# A nanobody against a PIN family toxin

A phenylalanine on one of the target's strands lies in the middle of this binding site, between an arginine-rich N-terminal stretch and a neighbouring strand with exposed backbone. The target is a putative toxin-antitoxin system toxin component of the PIN family, from unclassified Bacteroidota, and the sequence may be one domain of it. The binder is a 114-residue nanobody.

Target: MSVFRPRRFVLDTNVLISALLTPQGHSRQAFDKANRNGFLLHSEQTLAELEDVIHRERFDNYVTDAERARFLADVLAKSVFAAPSESVTACSDPDDDAFLELALAGEARFVVTGNLDDFPPSPWRGVSILAPAAFLEADLET

Starting nanobody: QVQLVESGGGLVQAGGSLRLSCAASGSLSSPSIMGWYRQAPGKQRELVAAITTQGKTKYADSVKGRFTLSRDNAKNTVYLQMNSLKPEDTAVYYCNVDDKDDYWGQGTQVTVSS

The predicted pose of the binder on its target:
Amino acid sequence: MSVFRPRRFVLDTNVLISALLTPQGHSRQAFDKANRNGFLLHSEQTLAELEDVIHRERFDNYVTDAERARFLADVLAKSVFAAPSESVTACSDPDDDAFLELALAGEARFVVTGNLDDFPPSPWRGVSILAPAAFLEADLET
Amino acid sequence: QVQLVESGGGLVQAGGSLRLSCAASGSLSSPSIMGWYRQAPGKQRELVAAITTQGKTKYADSVKGRFTLSRDNAKNTVYLQMNSLKPEDTAVYYCNVDDKDDYWGQGTQVTVSS
């Protein structure tokens, strides 16, 4: 029964932005691990958040518009869209509930976030909620 | 309940081509993944290729550039075009659907002779 199968992953917006901004960081390594072992998930809401955040002026000194566009295109090429139908109220920041709603809709086994304190204890309804460093050490076959 | 119908296997000389197809009956969820796995005698079953409903693909390194997976969502059918076949590709090939549940085909033999 130990056959590798592609998994579905939710990476929160801050992990994706950090992956763009810090090519050697744990968030970038987590992004690469997820893409090697399956597919990223997005909803309309989480994609809109990524598009909003990535274009903020505070990042202008770190990334060009061309780099932003290339990263967004790469994320979209690697992402599967899911449309959440269940409302979740589990995070201390209600905006972060969108990532749990996405994980349920896309049947993800993993949510990767640098902001664990905002999320409920892991595992949550069969979803492993991990910081990038912990995700890098996780066994994806389970 | 989903049932899978596989076809297209057989015997082929090295360098040849085969096309496998797998049709799923019943309804699949939107975030389904369809694909092909293979198992050679004495080896573990391994991923060959997988494709999402939105056309995103993964390939085993050993088949990249030689195999192409495509999906017809209207028919819930996947096609594996296998080119430049090698004796090492000899295996039973299994169709898989990863939906809410995990469905497997019965397998089709592919034999590549030198």

All structures and outcomes here are computed from models of the interface, and none is measured. Numbering runs sequentially along each chain, without an antibody scheme.

At the start, the nanobody's CDR1 and CDR2 surround that phenylalanine, target Phe39. CDR3 faces the arginines, and framework residues cover the target's N-terminal loop. Each variant is compared with the working design, the best one found up to that point.

## CDR2 at the strand edge

With valine in place of Gln54 in CDR2, predicted affinity decreases sharply. The glutamine rests against target Val80 and Phe81 and hydrogen-bonds to the Phe81 backbone. The variant cannot be placed reliably on the target, perhaps because valine's side chain is unable to make that bond.

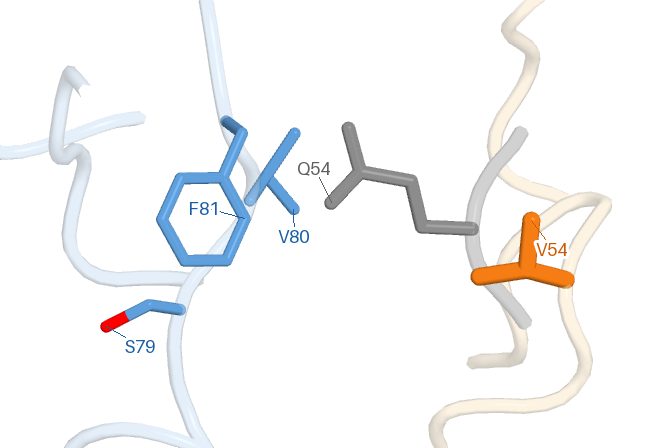
Valine (orange, new) in place of Gln54 (gray, old), with target residues Ser79, Val80 and Phe81 in blue. The close-ups each come from a single predicted structure, whose polar contacts are dashed; some don't hold up in repeat predictions, and the text doesn't count them.

Leucine in place of Gln54 is also predicted to be very damaging, and its binding position is uncertain. Leucine is close to glutamine in size, so the likelier cause is the missing amide, even among these hydrophobic neighbours.

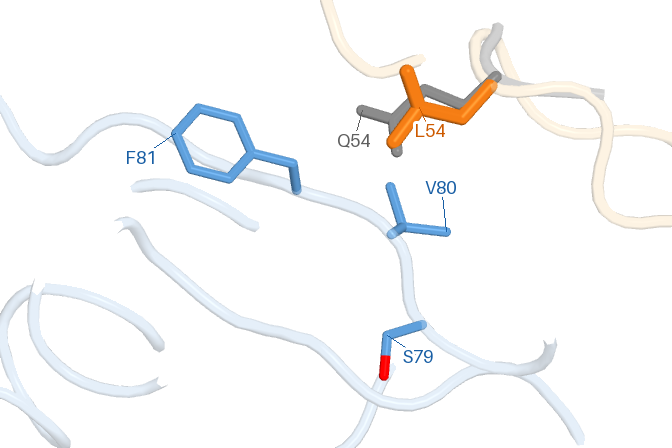
Leucine in place of Gln54, laid onto the earlier pose, beside target Ser79, Val80 and Phe81.

## CDR3 and the charged patch

Glycine in place of Asp98 in CDR3 is predicted to diminish binding greatly. The aspartate forms a salt bridge with target Arg8, and without it no dependable complex emerges. Glycine removes the charge and may also loosen the loop.

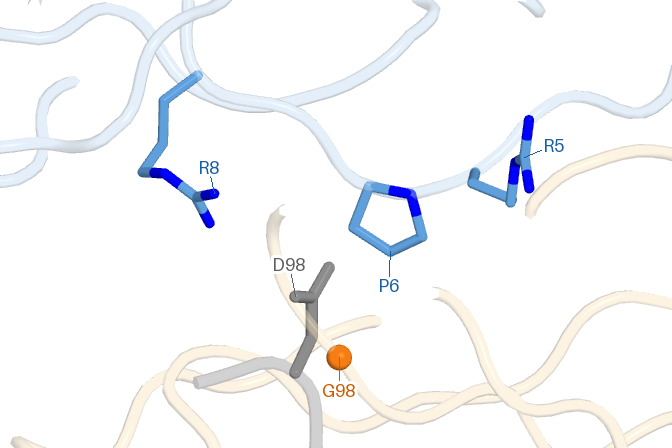
Glycine in place of Asp98, near target Arg5, Pro6 and Arg8.

For phenylalanine in place of Asp98, the predicted effect is strongly negative too, again with no settled arrangement. Since the smallest residue and a bulky one fare alike, the carboxylate facing target Arg8 is probably what matters.

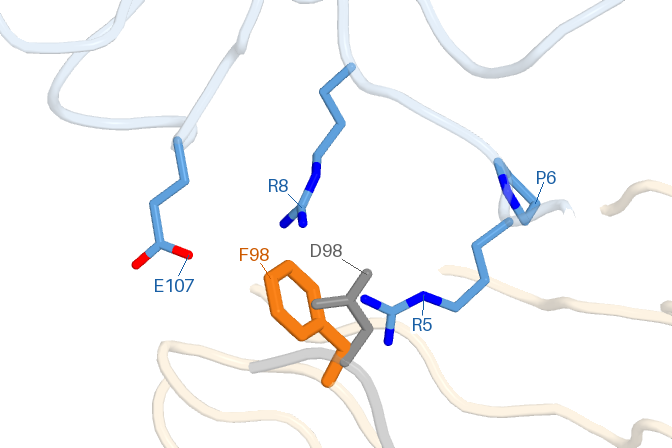
Phenylalanine in place of Asp98, laid onto the earlier pose, near target Arg5, Pro6, Arg8 and Glu107.

Glutamate in place of Asn96 in CDR3 is predicted to boost binding. The asparagine only grazes target Arg5, whereas the longer, charged glutamate lies against it and forms a salt bridge, a plausible source of the gain. Nanobody Ser29 also gains a hydrogen bond to target Glu107, although nanobody Asp99 now sits near that like charge. Glu96 enters the working design.

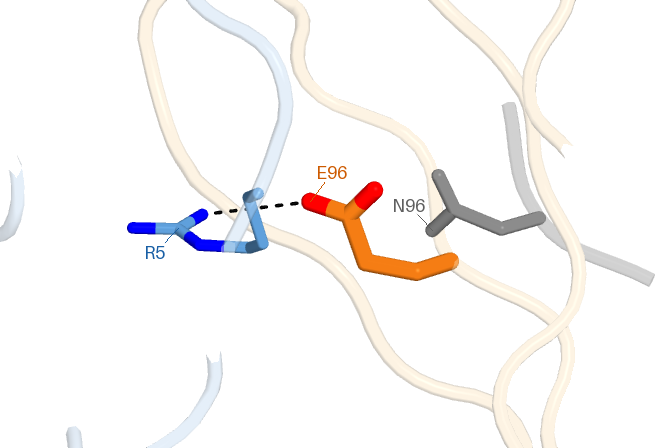
Glutamate in place of Asn96, beside target Arg5.

Histidine in place of Asp99 is predicted to be tolerated, with no real gain. It removes the like-charge pairing with target Glu107 and makes little contact itself. Nanobody Gln54 gains contact with target Phe81, while nanobody Lys100 loses contact with Glu107, so the changes may cancel. Asp99 stays.

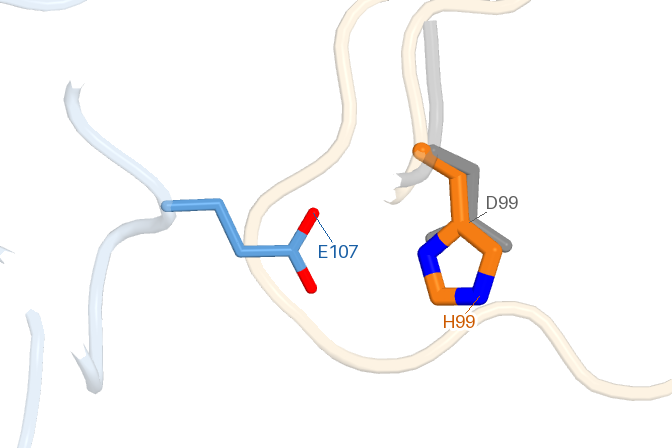
Histidine in place of Asp99, beside target Glu107.

## CDR1 and CDR2 around Phe39

With glutamate in place of Ile33 in CDR1, predicted affinity decreases steeply. Isoleucine sits against target Arg8 and Phe39, and the variant has no reliable fit. Although an acid might pair with the arginine, burying its charge beside the aromatic ring is probably costly.

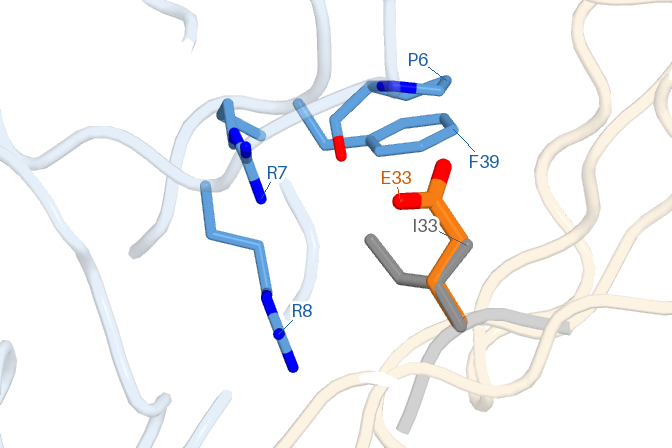
Glutamate in place of Ile33, laid onto the earlier pose, near target Pro6, Arg7, Arg8 and Phe39.

Glutamine in place of Lys58 in CDR2 is predicted to diminish binding. Both residues hydrogen-bond to the backbone of target Asn35 and Gly38 and lie against Gly38 and Phe39. These carbonyls, at the end of a helix, may prefer a positively charged donor. Elsewhere Gln54 gains contact with target Phe81, but the nanobody loses Ser29's bond to target Glu107 and a salt bridge from Asp98 to target Arg7.

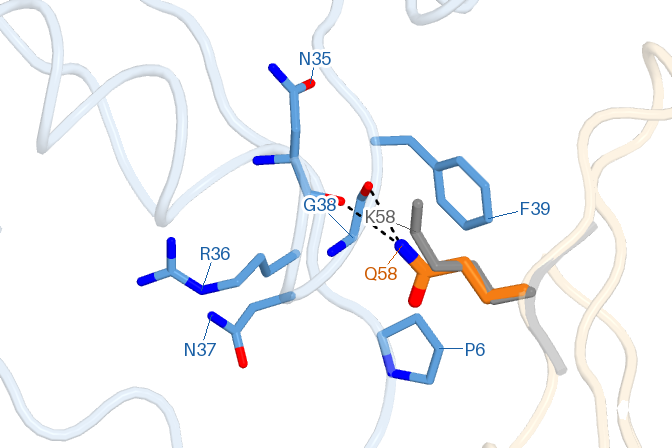
Glutamine in place of Lys58, near target Asn35, Gly38 and Phe39.

Leucine in place of Gln54, now in the design carrying Glu96, has a strongly negative predicted effect. Here the glutamine touches target Val80 and still bonds to the Phe81 backbone. The variant's placement is again unresolved, suggesting that the added salt bridge cannot stand in for this bond.

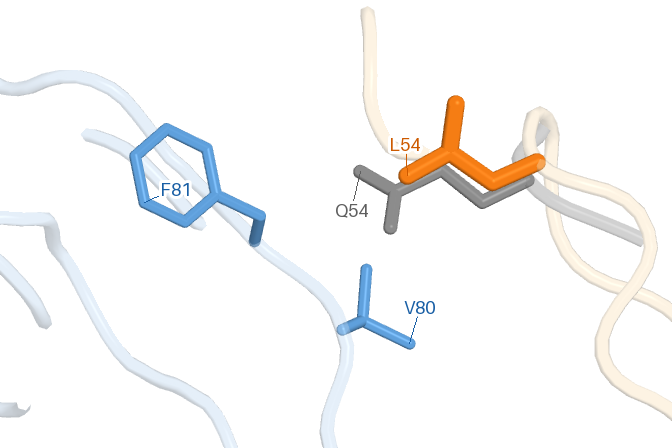
Leucine in place of Gln54, beside target Val80 and Phe81.

Glycine in place of Ser29 in CDR1, together with threonine in place of Lys58, is predicted to be very damaging. Glycine lacks the hydroxyl that bonds to target Glu107, and threonine is probably too short to reach the backbone of target Asn35 and Gly38. No trustworthy complex results, and the two mutations' effects cannot be separated.

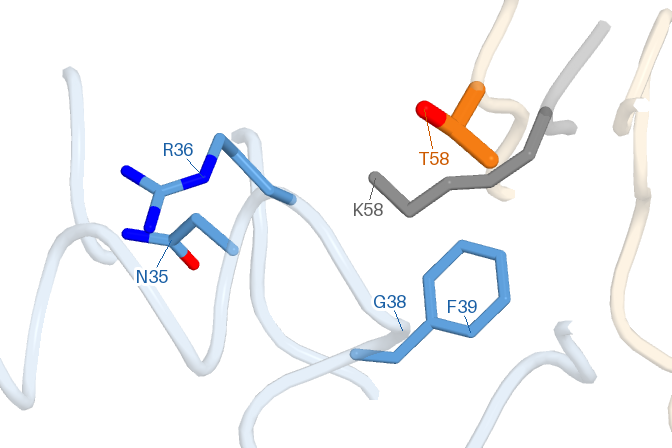
Threonine in place of Lys58, near target Asn35, Arg36, Gly38 and Phe39.

With arginine in place of Lys56 in CDR2, predicted affinity decreases. The lysine lies on target Phe39 and bonds to the backbone of Ala77 and Ser79. Arginine keeps the Phe39 contact and adds one with Ala77, but bonds to Leu76 and Ala77 instead, while nanobody Ser29 loses its bond to target Glu107. The charge is unchanged, so the broader guanidinium group may simply fit less well.

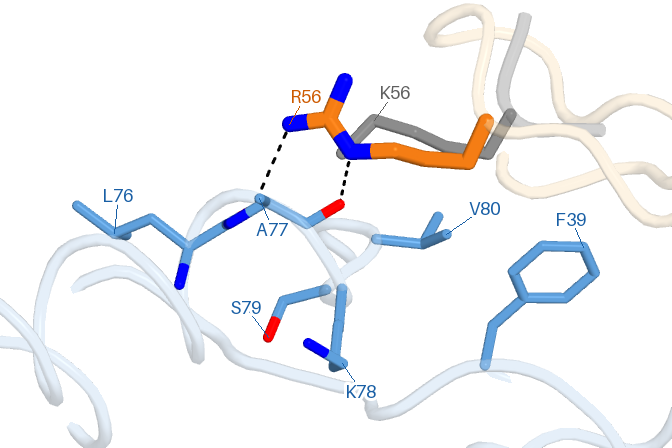
Arginine in place of Lys56, near target Phe39, Leu76, Ala77 and Ser79.

## The CDR3 aspartates

Lysine in place of Asp99, combined with tyrosine in place of Asp102, is predicted to diminish binding greatly. Lys99 removes the like-charge pairing with target Glu107 but only brushes it, Arg8 and Arg109. Tyr102 keeps contact with target Arg5 and hydrogen-bonds to Arg7, but gives up salt bridges to Arg5 and Arg109. Among other shifts, nanobody Pro31 loses its backbone bond to target Arg8. Making CDR3 more positive beside so many arginines is a likely cause, though neither mutation is isolated.

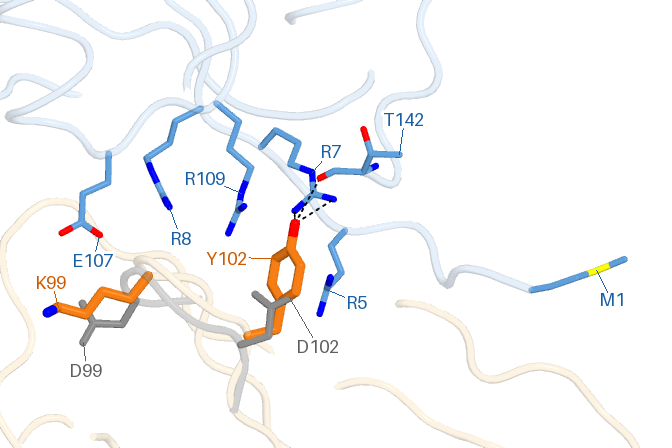
Tyrosine in place of Asp102 and lysine in place of Asp99, near target Arg5, Arg7, Arg8, Glu107 and Arg109.

## The CDR2 margin and CDR1

Serine in place of Thr53 with asparagine in place of Thr57, both in CDR2, is predicted to be advantageous. Position 53 has no persistent target contact before or after, and either residue at 57 only skims target Phe39. The contacts do not explain the gain. Both mutations join the working design.

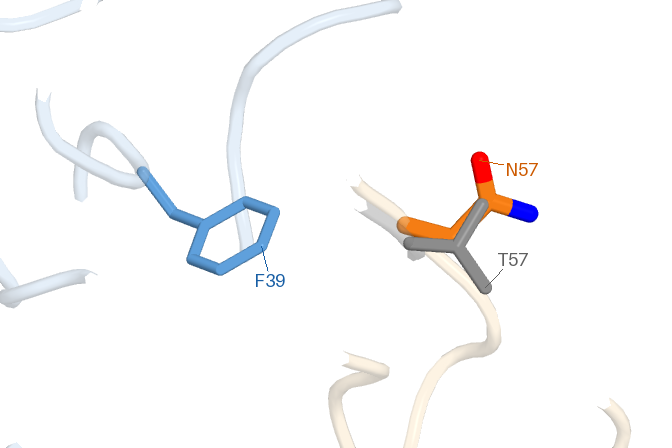
Asparagine in place of Thr57, beside target Phe39.

For aspartate in place of Pro31 in CDR1, the predicted effect is strongly negative. Proline lies against target Gly106 and Glu107 and bonds through its backbone to Arg8. Aspartate keeps that bond and gains a salt bridge to target Arg5, but loses the packing, and the nanobody shifts. Despite some new contacts, framework Tyr37 leaves target Val3 and Arg5, and framework Leu47 leaves target Phe4. The new charge pair seems a poor trade for that surface.

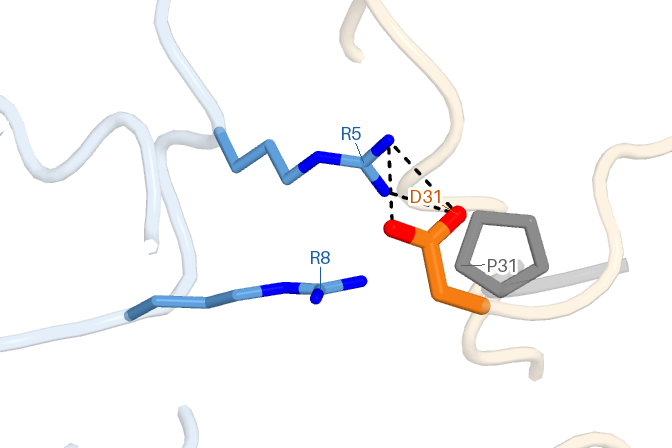
Aspartate in place of Pro31, with the old binder laid onto the new pose, near target Arg5 and Arg8.

With leucine in place of Ile33 and serine in place of Asp99, predicted affinity decreases. Leucine keeps target Phe39 but trades Arg8 for Pro6, while serine removes the like-charge pairing with target Glu107 and makes only glancing contacts. Nanobody Lys56, Lys100 and Asp102 each lose a contact. The earlier tolerance of histidine at 99 points toward leucine's shape as the cause, without establishing it.

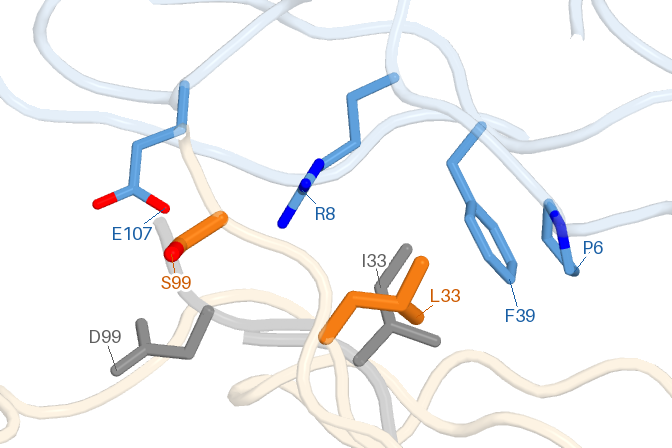
Leucine in place of Ile33 and serine in place of Asp99, near target Pro6, Arg8, Phe39 and Glu107.

Lysine in place of Ile33 is predicted to be severely damaging. The snug contact with target Arg8 and Phe39 gives way to an uncertain placement. With both charges faring badly here, the position appears to need a nonpolar side chain.

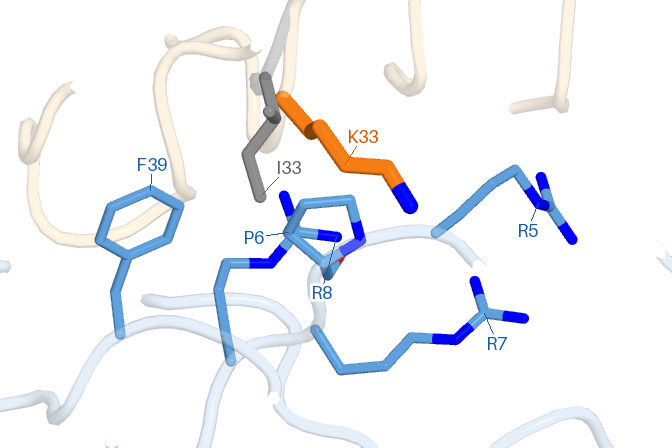
Lysine in place of Ile33, laid onto the earlier pose, near target Arg5, Arg8 and Phe39.

Threonine in place of Asn57, a return to the original residue, leaves predicted affinity about the same. Both make only slight contact with target Phe39, although nanobody Asp98 loses its salt bridge to target Arg7. This suggests that Ser53 supplied most of the earlier paired gain. Asn57 is retained.

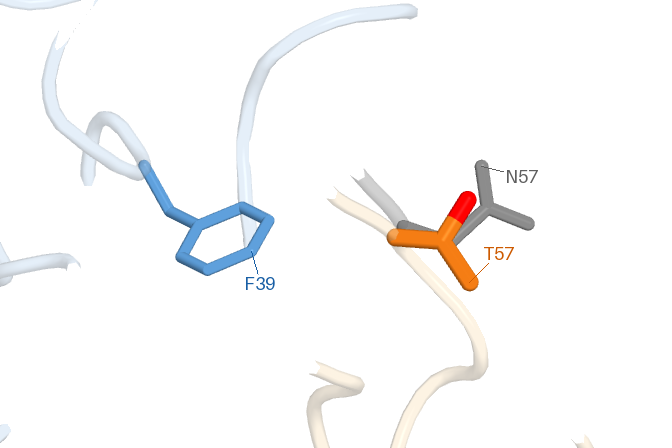
Threonine in place of Asn57, beside target Phe39.

With valine in place of Pro31, predicted affinity increases. Valine keeps proline's backbone bond to target Arg8 and its contacts with Gly106 and Glu107, and adds packing against Arg8 and Val80. Its branched, nonpolar side chain probably fills this space better. Nanobody Asp102 gains a salt bridge to target Arg7, while nanobody Lys56 loses its bond to target Ala77. Val31 is carried forward.

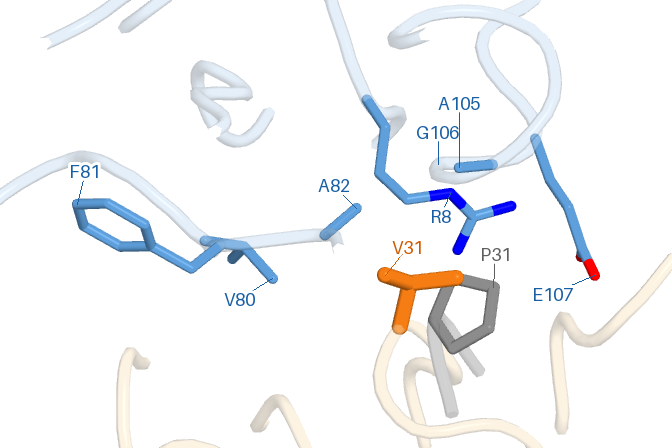
Valine in place of Pro31, near target Arg8, Val80, Gly106 and Glu107.

## What the target asks of a binder

The best design carries Val31, Ser53, Asn57 and Glu96. Its interface is modelled with confidence, and its predicted binding is far better than that of the starting nanobody.

Final nanobody: QVQLVESGGGLVQAGGSLRLSCAASGSLSSVSIMGWYRQAPGKQRELVAAITSQGKNKYADSVKGRFTLSRDNAKNTVYLQMNSLKPEDTAVYYCEVDDKDDYWGQGTQVTVSS

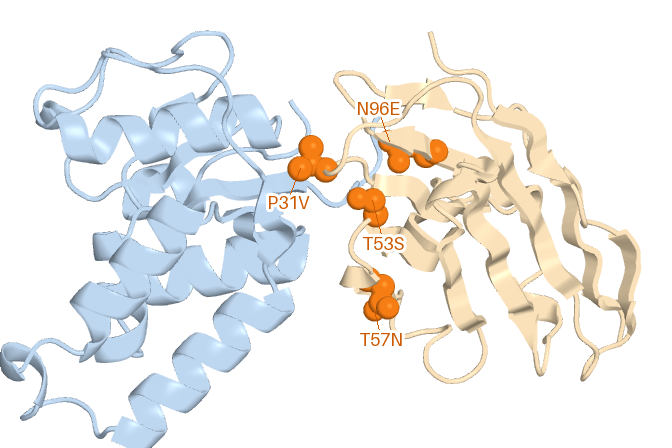
The whole final complex, with the target in pale blue, the binder in pale orange and the side chains that differ from the start as orange spheres.

The predictions favor branched, nonpolar residues in CDR1: Val31 among target Arg8, Val80 and Gly106, and Ile33 against target Arg8 and Phe39. In CDR2 they favor long hydrogen-bond donors that reach the target's backbone, namely Gln54 at Phe81, Lys56 at Leu76 and Ser79, and Lys58 at Asn35 and Gly38. Serine appears preferable at 53, while 57 accepts threonine or asparagine.

In CDR3 they favor acids, with Asp98 and Asp102 pairing with target Arg5, Arg7 and Arg8. Glu96 is also favored, though its salt bridge is not among the final model's main contacts. Framework Tyr37, Arg45, Leu47 and Trp104, none of them varied, cover the target's N-terminal loop.

The predictions argue against a charge at 33, aspartate at 31, nonpolar residues at 54, loss of the acid at 98, and even conservative replacements of the two CDR2 lysines.